Interviewer: How does the starting nanobody sit on its target, a bacterial diadenylate cyclase?

Target: MIQEPLMLFSRNCQLTQALLSRVTQLRDTLDEIARSLKEKHLSCCVFPQLQGVEEVASAIHQLGASRIGALIAVEREISLEDYAKSGTLLNAELSASLLLSLFYPGNPLHDGAVIIRRDRILAAACILPLSADHVTFRMKGLGTRHRAAVGLSQVSDAIVFIVSEQTGSISLALGGQLFYEPLLEQRIEFTKLTANNNGSNS

Nanobody: QVQLQESGGGLVQAGGSLRLSCAGSGRTDLINLMAWFRQAPGKEREFVSSIAWVGDTTVYRDSVKGRFTIARDNAANAVYLQMNSLKPEDTAVYYCAARLRGVPNFYWGQGTQVTVSS

Structure prediction before any mutation:
């Protein structure tokens, strides 16, 4: 039964090519929709009060789609000034397009971290502290970007985004821990980052 | 879950010193970082100082650098803030805060009043 429709497709090369083109186009459209939903989920639901999160979310998903590695630290209450001084100070308006440009592999500033303060890109090519637990990272096949992201999140309250150049996967380091794709699978109450609570939450 | 208890606040004349203490109880095994914040009447809460629970990394607000020193005692699950050369502008309720591993928000103590008179 199924065999006969498939043999008809095989005998008509123009129809088969047209259907393959449409199926490929639909798959690409669904991938774009999924990417857009992941961006919106990160900015609206995971970190709705994190300033600049929309631009970061757009950037990391585009960098991931292109398999361009990235390391983006978002400053919160604890100053990252000393790490920013290790890089090139920019103090530029935060935008996804600038983040994409900074991490582009031909750019001298692509190696290292970008530090974001509020709505600004404070600095690029910054050196972050590495986690001392290099044995665990080596055993998991994780690179220097992941180790640096965890390292900074161990000594600060920064939220650090990682994009793998090898897989395009997006990771998050926070509180000394690394989260893979947890932004979609975990209904984590990151919305409790809001500033309207004066010390009464658990 | 962690509970934090501040102590050491009080009234002091300008130029004086105070030492604040904060003791943690509960899930203190998860503490990643501890910090001091302060809030003056009618103002937003502001960061004062932090210390990582492993290593020697400390951070200070610029206005307190050189005057305040943060220290920790991991065995006592405690953090301290030595405040020297106090100014009337340092008058505030001081809050101890802890960040647990993997948790984005701080856990807060009840606060201790520090008043610096002219």
């Amino acid at each position: 039964m199924i065999q006969e429709p498939l043999m008809l497709f095989s005998r008509n090369c123009q129809l088969t090519q047209a259907l393959l083109s449409r199926v490929t186009q639909l798959r690409d459209t669904l991938d774009e929709i999924a990417r857009s939903l992941k961006e919106k989920h990160l900015s609206c639901c995971v970190f709705p009060q994190l300033q600049g999160v929309e631009e970061v979310a757009s950037a990391i998903h585009q960098l991931g789609a292109s398999r361009i590695g990235a390391l983006i630290a978002v400053e919160r209450e604890i100053s990252l000034e000393d790490y920013a001084k290790s890089g090139t100070l920019l103090n530029a308006e935060l935008s996804a397009s600038l983040l994409l440009s900074l991490f582009y592999p031909g750019n001298p500033l692509h190696d290292g971290a970008v530090i974001i303060r509020r709505d600004r890109i404070l600095a690029a090519a910054c050196i972050l502290p590495l986690s001392a637990d290099h044995v665990t990272f080596r055993m998991k096949g994780l690179g220097t970007r992941h180790r640096a992201a965890v390292g900074l999140s161990q000594v600060s309250d920064a939220i650090v985004f990682i994009v793998s150049e090898q897989t395009g996967s997006i990771s998050l380091a926070l509180g000394g821990q690394l989260f893979y794709e947890p932004l979609l699978e975990q209904r984590i109450e990151f919305t409790k980052l809001t500033a309207n609570n004066n010390g009464s939450n658990s | 879950q962690v509970q934090l208890q501040e102590s050491g606040g009080g009234l002091v004349q300008a130029g004086g010193s105070l030492r604040l203490s904060c003791a943690g109880s509960g899930r203190t095994d998860l503490i990643n970082l501890m910090a001091w914040f302060r809030q003056a009447p009618g103002k937003e809460r502001e960061f004062v100082s932090s210390i990582a629970w492993v290593g020697d990394t400390t951070v200070y607000r610029d206005s307190v650098k050189g005057r305040f020193t943060i220290a920790r005692d991991n065995a006592a699950n405690a953090v301290y803030l030595q405040m020297n050369s106090l100014k009337p502008e340092d008058t505030a309720v001081y809050y101890c805060a802890a960040r647990l591993r993997g948790v984005p928000n701080f856990y807060w103590g009840q606060g201790t009043q520090v008043t610096v008179s002219s």

Designer: Numbering each chain sequentially, binder L33, F47, S50 and V59 gather around target I78, while L33, A52 and T57 cover target V155. In CDR3, G102 and R99 hydrogen-bond to the target's backbone, and P104 rests against target L174, F190 and L193. All structures and outcomes here are computed, with no binding measured.

Interviewer: Is N105R predicted to improve on that?

Designer: No, it's a step backward. The CDR3 asparagine only grazes target R76, and arginine finds no lasting partner as the pose shifts. A positive charge near R76 may be unwelcome.

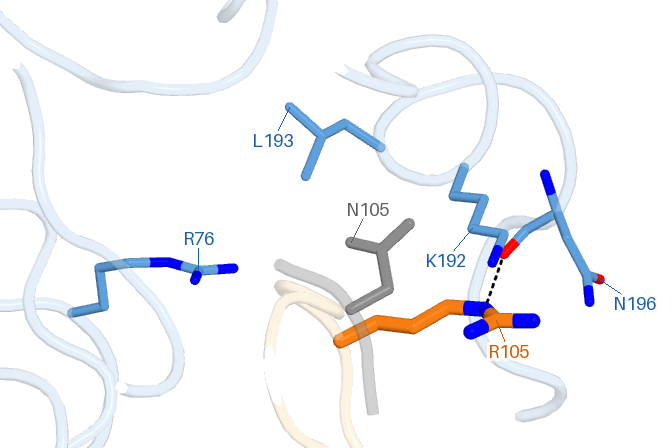
N105R near target R76 and K192, with the old side chain gray, the new one orange and target residues blue. These views use one predicted model apiece and draw its polar contacts as dashes; the text counts only contacts that most of the models share.

Interviewer: Before I order P104F, does it hurt predicted binding?

Designer: No, it helps, and we keep it. This CDR3 position retains its backbone hydrogen bond to target R76 and its contacts with L174 and F190. The pose shifts, and the ring trades target L193 for target F47 and I159, plausibly covering that hydrophobic patch better than proline.

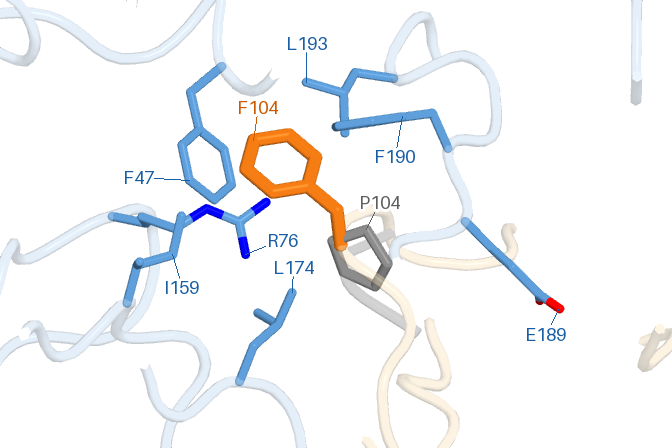
P104F among target F47, R76, I159, L174 and F190.

Interviewer: Does N105F cost us anything?

Designer: Yes, predicted binding falls sharply. In the best design so far, N105 hydrogen-bonds to the backbone of target T191, which a phenyl ring cannot do. The variant has no reliable placement, so that explanation is tentative.

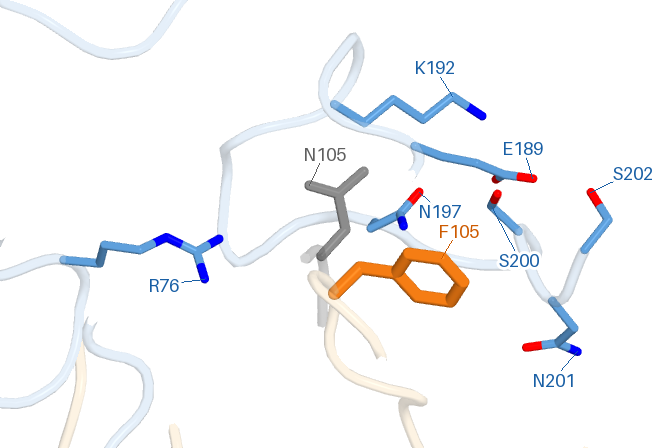
N105F near target R76, E189 and K192.

Interviewer: Would G102M give me a better binder?

Designer: No, a far worse one is predicted, with no dependable pose. This CDR3 glycine bonds backbone to backbone with target G175, a close approach that may leave no room for a side chain.

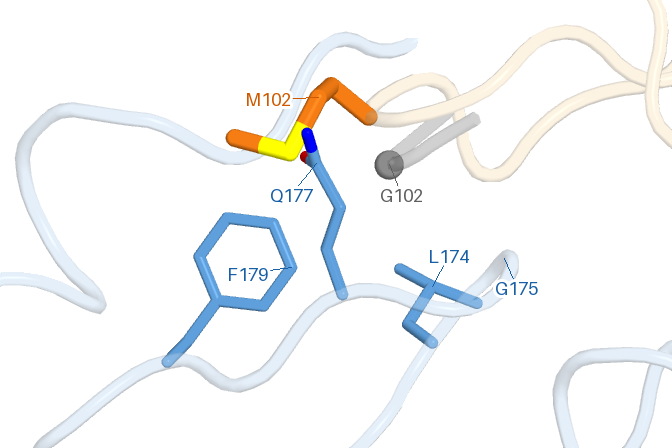
G102M laid onto the earlier pose, beside target L174, G175 and Q177.

Interviewer: Briefly, how does S50K change binding?

Designer: It erodes predicted binding badly, and the docking becomes uncertain. The small CDR2 serine lies against target I78, probably a poor place to bury a long, charged lysine.

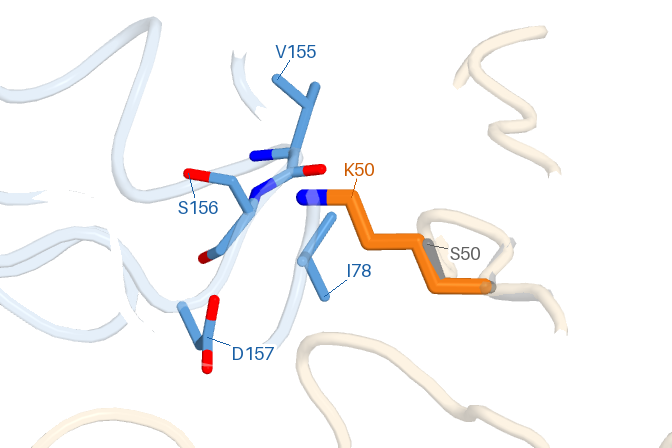
S50K laid onto the earlier pose, near target I78 and V155.

Interviewer: Is N32Y predicted to beat the best design so far?

Designer: No, it falls behind. In CDR1, tyrosine touches target Q154 and G175 but gives up asparagine's hydrogen bond to the Q154 backbone. The pose moves, and binder R99 loses its bonds to target S153 and S156. New framework salt bridges to target E77 and D82 apparently don't compensate.

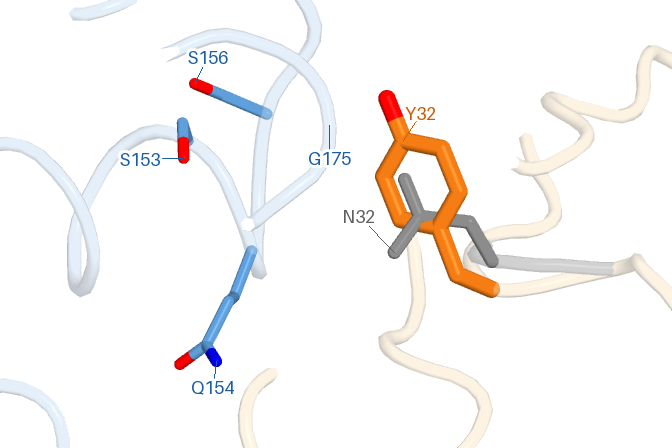
N32Y near target Q154 and G175, with the old binder laid onto the new pose.

Interviewer: Before I order V103F, is it expected to hurt binding?

Designer: Yes, severely. The CDR3 valine just brushes target L174 and E189, whereas phenylalanine leans on target K192. Binder N105 even gains hydrogen bonds, so the contacts don't explain the drop.

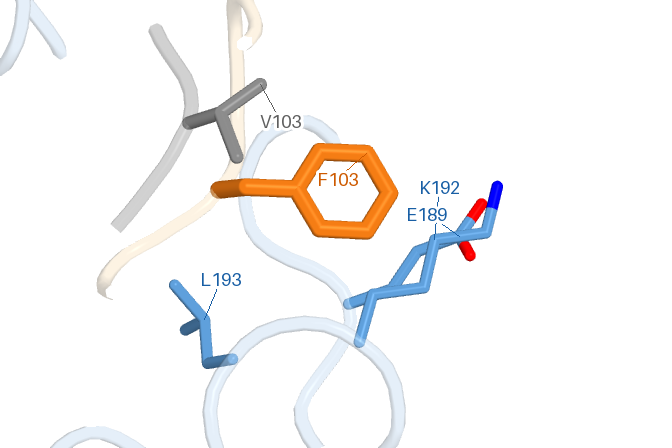
V103F near target E189, K192 and L193.

Interviewer: Is there a cost to G102A?

Designer: Yes, a large predicted loss. Alanine reaches target F179, but the backbone bond to target G175 disappears, despite salt bridges forming elsewhere. Even a methyl group seems to disturb this loop's fit.

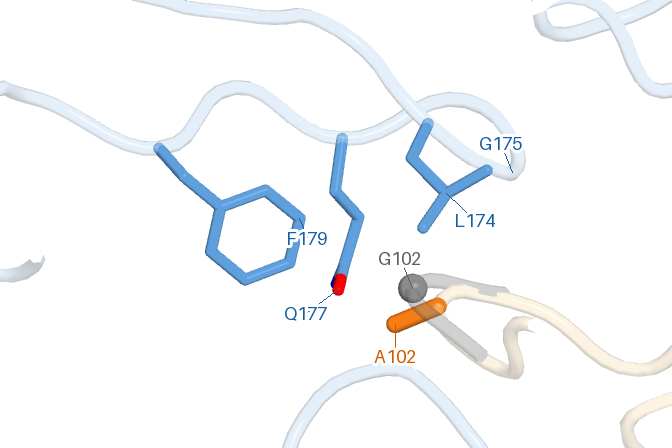
G102A beside target G175 and F179.

Interviewer: Would ordering F104L get me a better binder?

Designer: No, a weaker one, by prediction. Leucine keeps the backbone bond to target R76 and most of the hydrophobic contacts, but misses target F190. In this pose, the ring's reach appears useful.

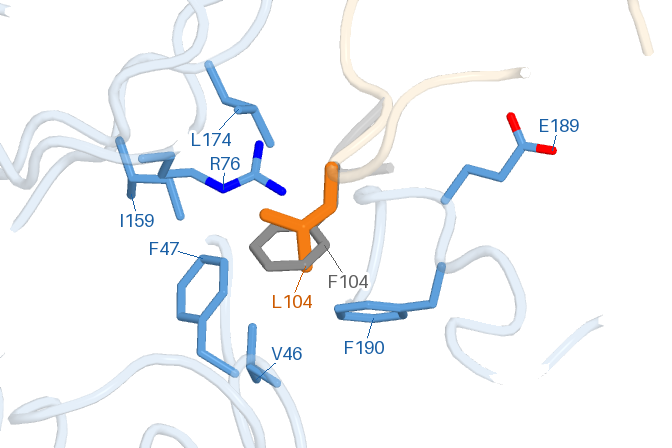
F104L among target F47, I159, L174 and F190.

Interviewer: What does T57Y do to binding?

Designer: It weakens it in the prediction. Both threonine and tyrosine touch target V155 from CDR2, so the extra bulk finds no new partner. The contacts don't show why it does worse.

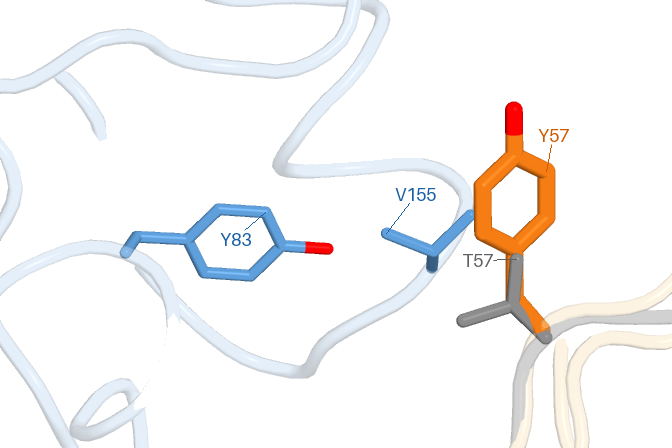
T57Y near target Y83 and V155.

Interviewer: Is G102Y a predicted improvement?

Designer: No, a big step backward, without a trustworthy pose. Small, flexible and aromatic replacements all fare badly here, suggesting that the backbone bond to target G175 depends on glycine's size or flexibility.

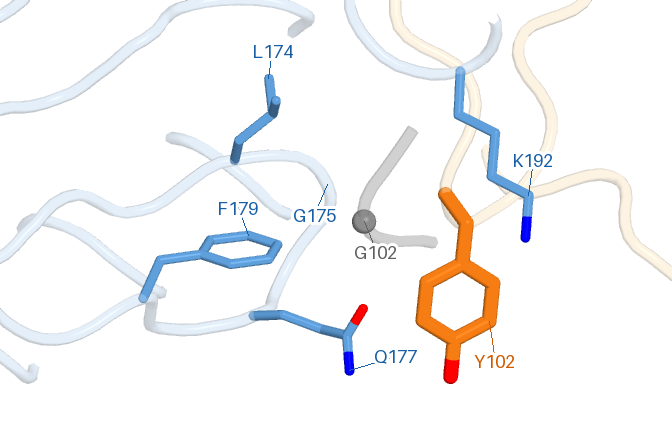
G102Y near target L174, G175 and F179.

Interviewer: Before V59I goes on the order sheet, does it do any harm?

Designer: No, it helps predicted binding and is carried forward. Both residues contact target I78 from CDR2, and isoleucine's extra carbon may make a snugger hydrophobic fit. Elsewhere, binder F47 reaches target S79, and binder D62 forms a salt bridge with target K85, though it also nears the like-charged D82.

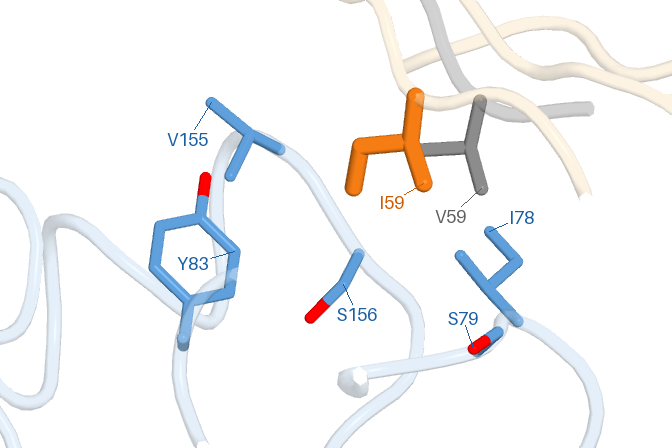
V59I beside target I78, Y83 and V155.

Interviewer: Do we lose anything with L33F?

Designer: No, predicted binding gains, so it joins the best design so far. The CDR1 ring keeps leucine's contacts with target I78, V155 and S156 and adds Q154 and D157. Binder S50 now hydrogen-bonds to the target's V155 backbone, and binder N32 switches its bond from Q154 to S153. Better filling of this central spot seems to outweigh losses such as binder F104's contact with target F47.

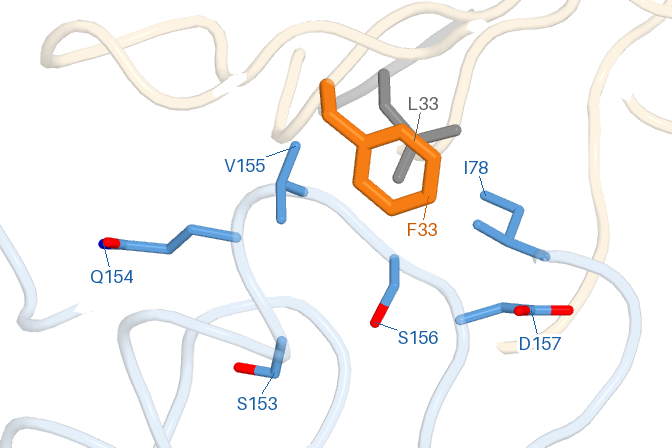
L33F against target I78 and Q154 through D157.

Interviewer: Would F104V make a better binder?

Designer: No, an equivalent one is predicted, so phenylalanine stays. By now F104 rests only on target L174, which valine also reaches. Binder G102 loses a backbone bond to target Q177, at little apparent cost.

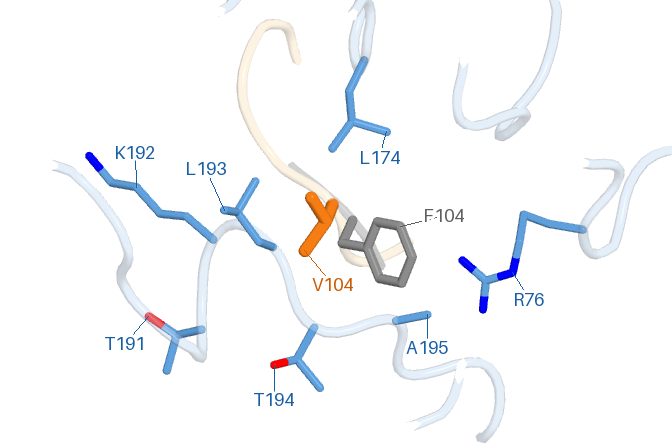
F104V near target R76 and L174.

Interviewer: And how does F104H change binding?

Designer: It leaves predicted binding about as is, and we don't adopt it. Histidine only skims target R76 and L174, and the bond to Q177 again goes. The side chain at 104 seems to matter less in this setting than it did earlier.

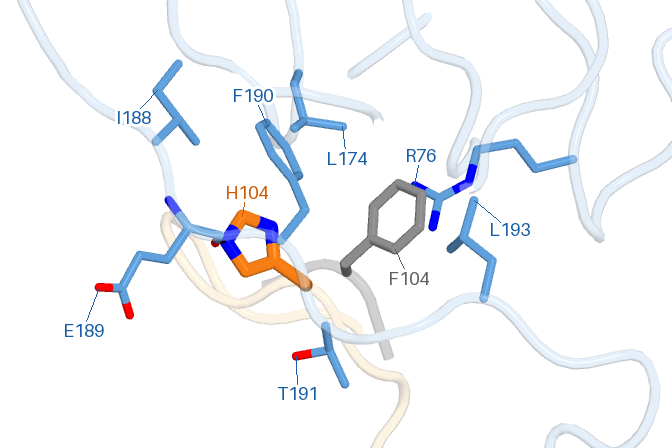
F104H near target R76, L174 and F190.

Interviewer: Which design comes out best overall?

Designer: The one combining P104F, V59I and L33F. It is predicted to bind far better than the start, with a confidently modelled interface.

Final design: QVQLQESGGGLVQAGGSLRLSCAGSGRTDLINFMAWFRQAPGKEREFVSSIAWVGDTTIYRDSVKGRFTIARDNAANAVYLQMNSLKPEDTAVYYCAARLRGVFNFYWGQGTQVTVSS

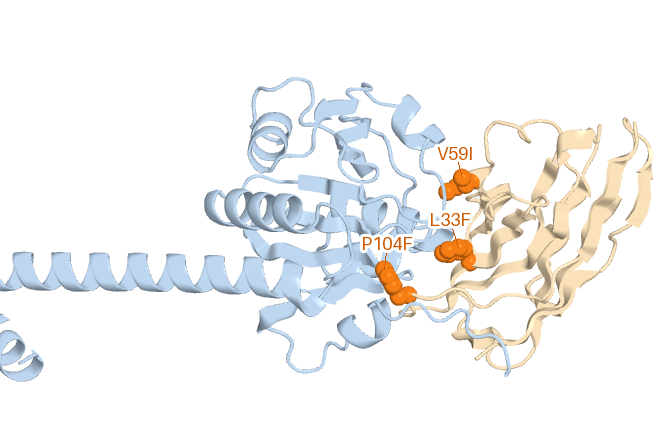
The final complex, with the target pale blue, the binder pale orange and the side chains changed by L33F, V59I and P104F as orange spheres.

Interviewer: What does this target want from a binder?

Designer: The predictions favor hydrophobic cover over target I78 and V155, with phenylalanine at binder 33 and isoleucine at 59, supported by framework F47. They favor small residues nearby, S50 and T57, and hydrogen bonds to the target's exposed backbone from N32, S50 and especially G102, which stays glycine. Phenylalanine suits binder 104 against target L174, although valine and histidine do about as well in the final setting.

The predictions argue against any side chain at binder 102, lysine at 50, arginine at 105, and the aromatic replacements tried at 32, 57, 103 and 105. Added bulk seems to pay where it extends a hydrophobic contact while preserving hydrogen bonding to the target's backbone.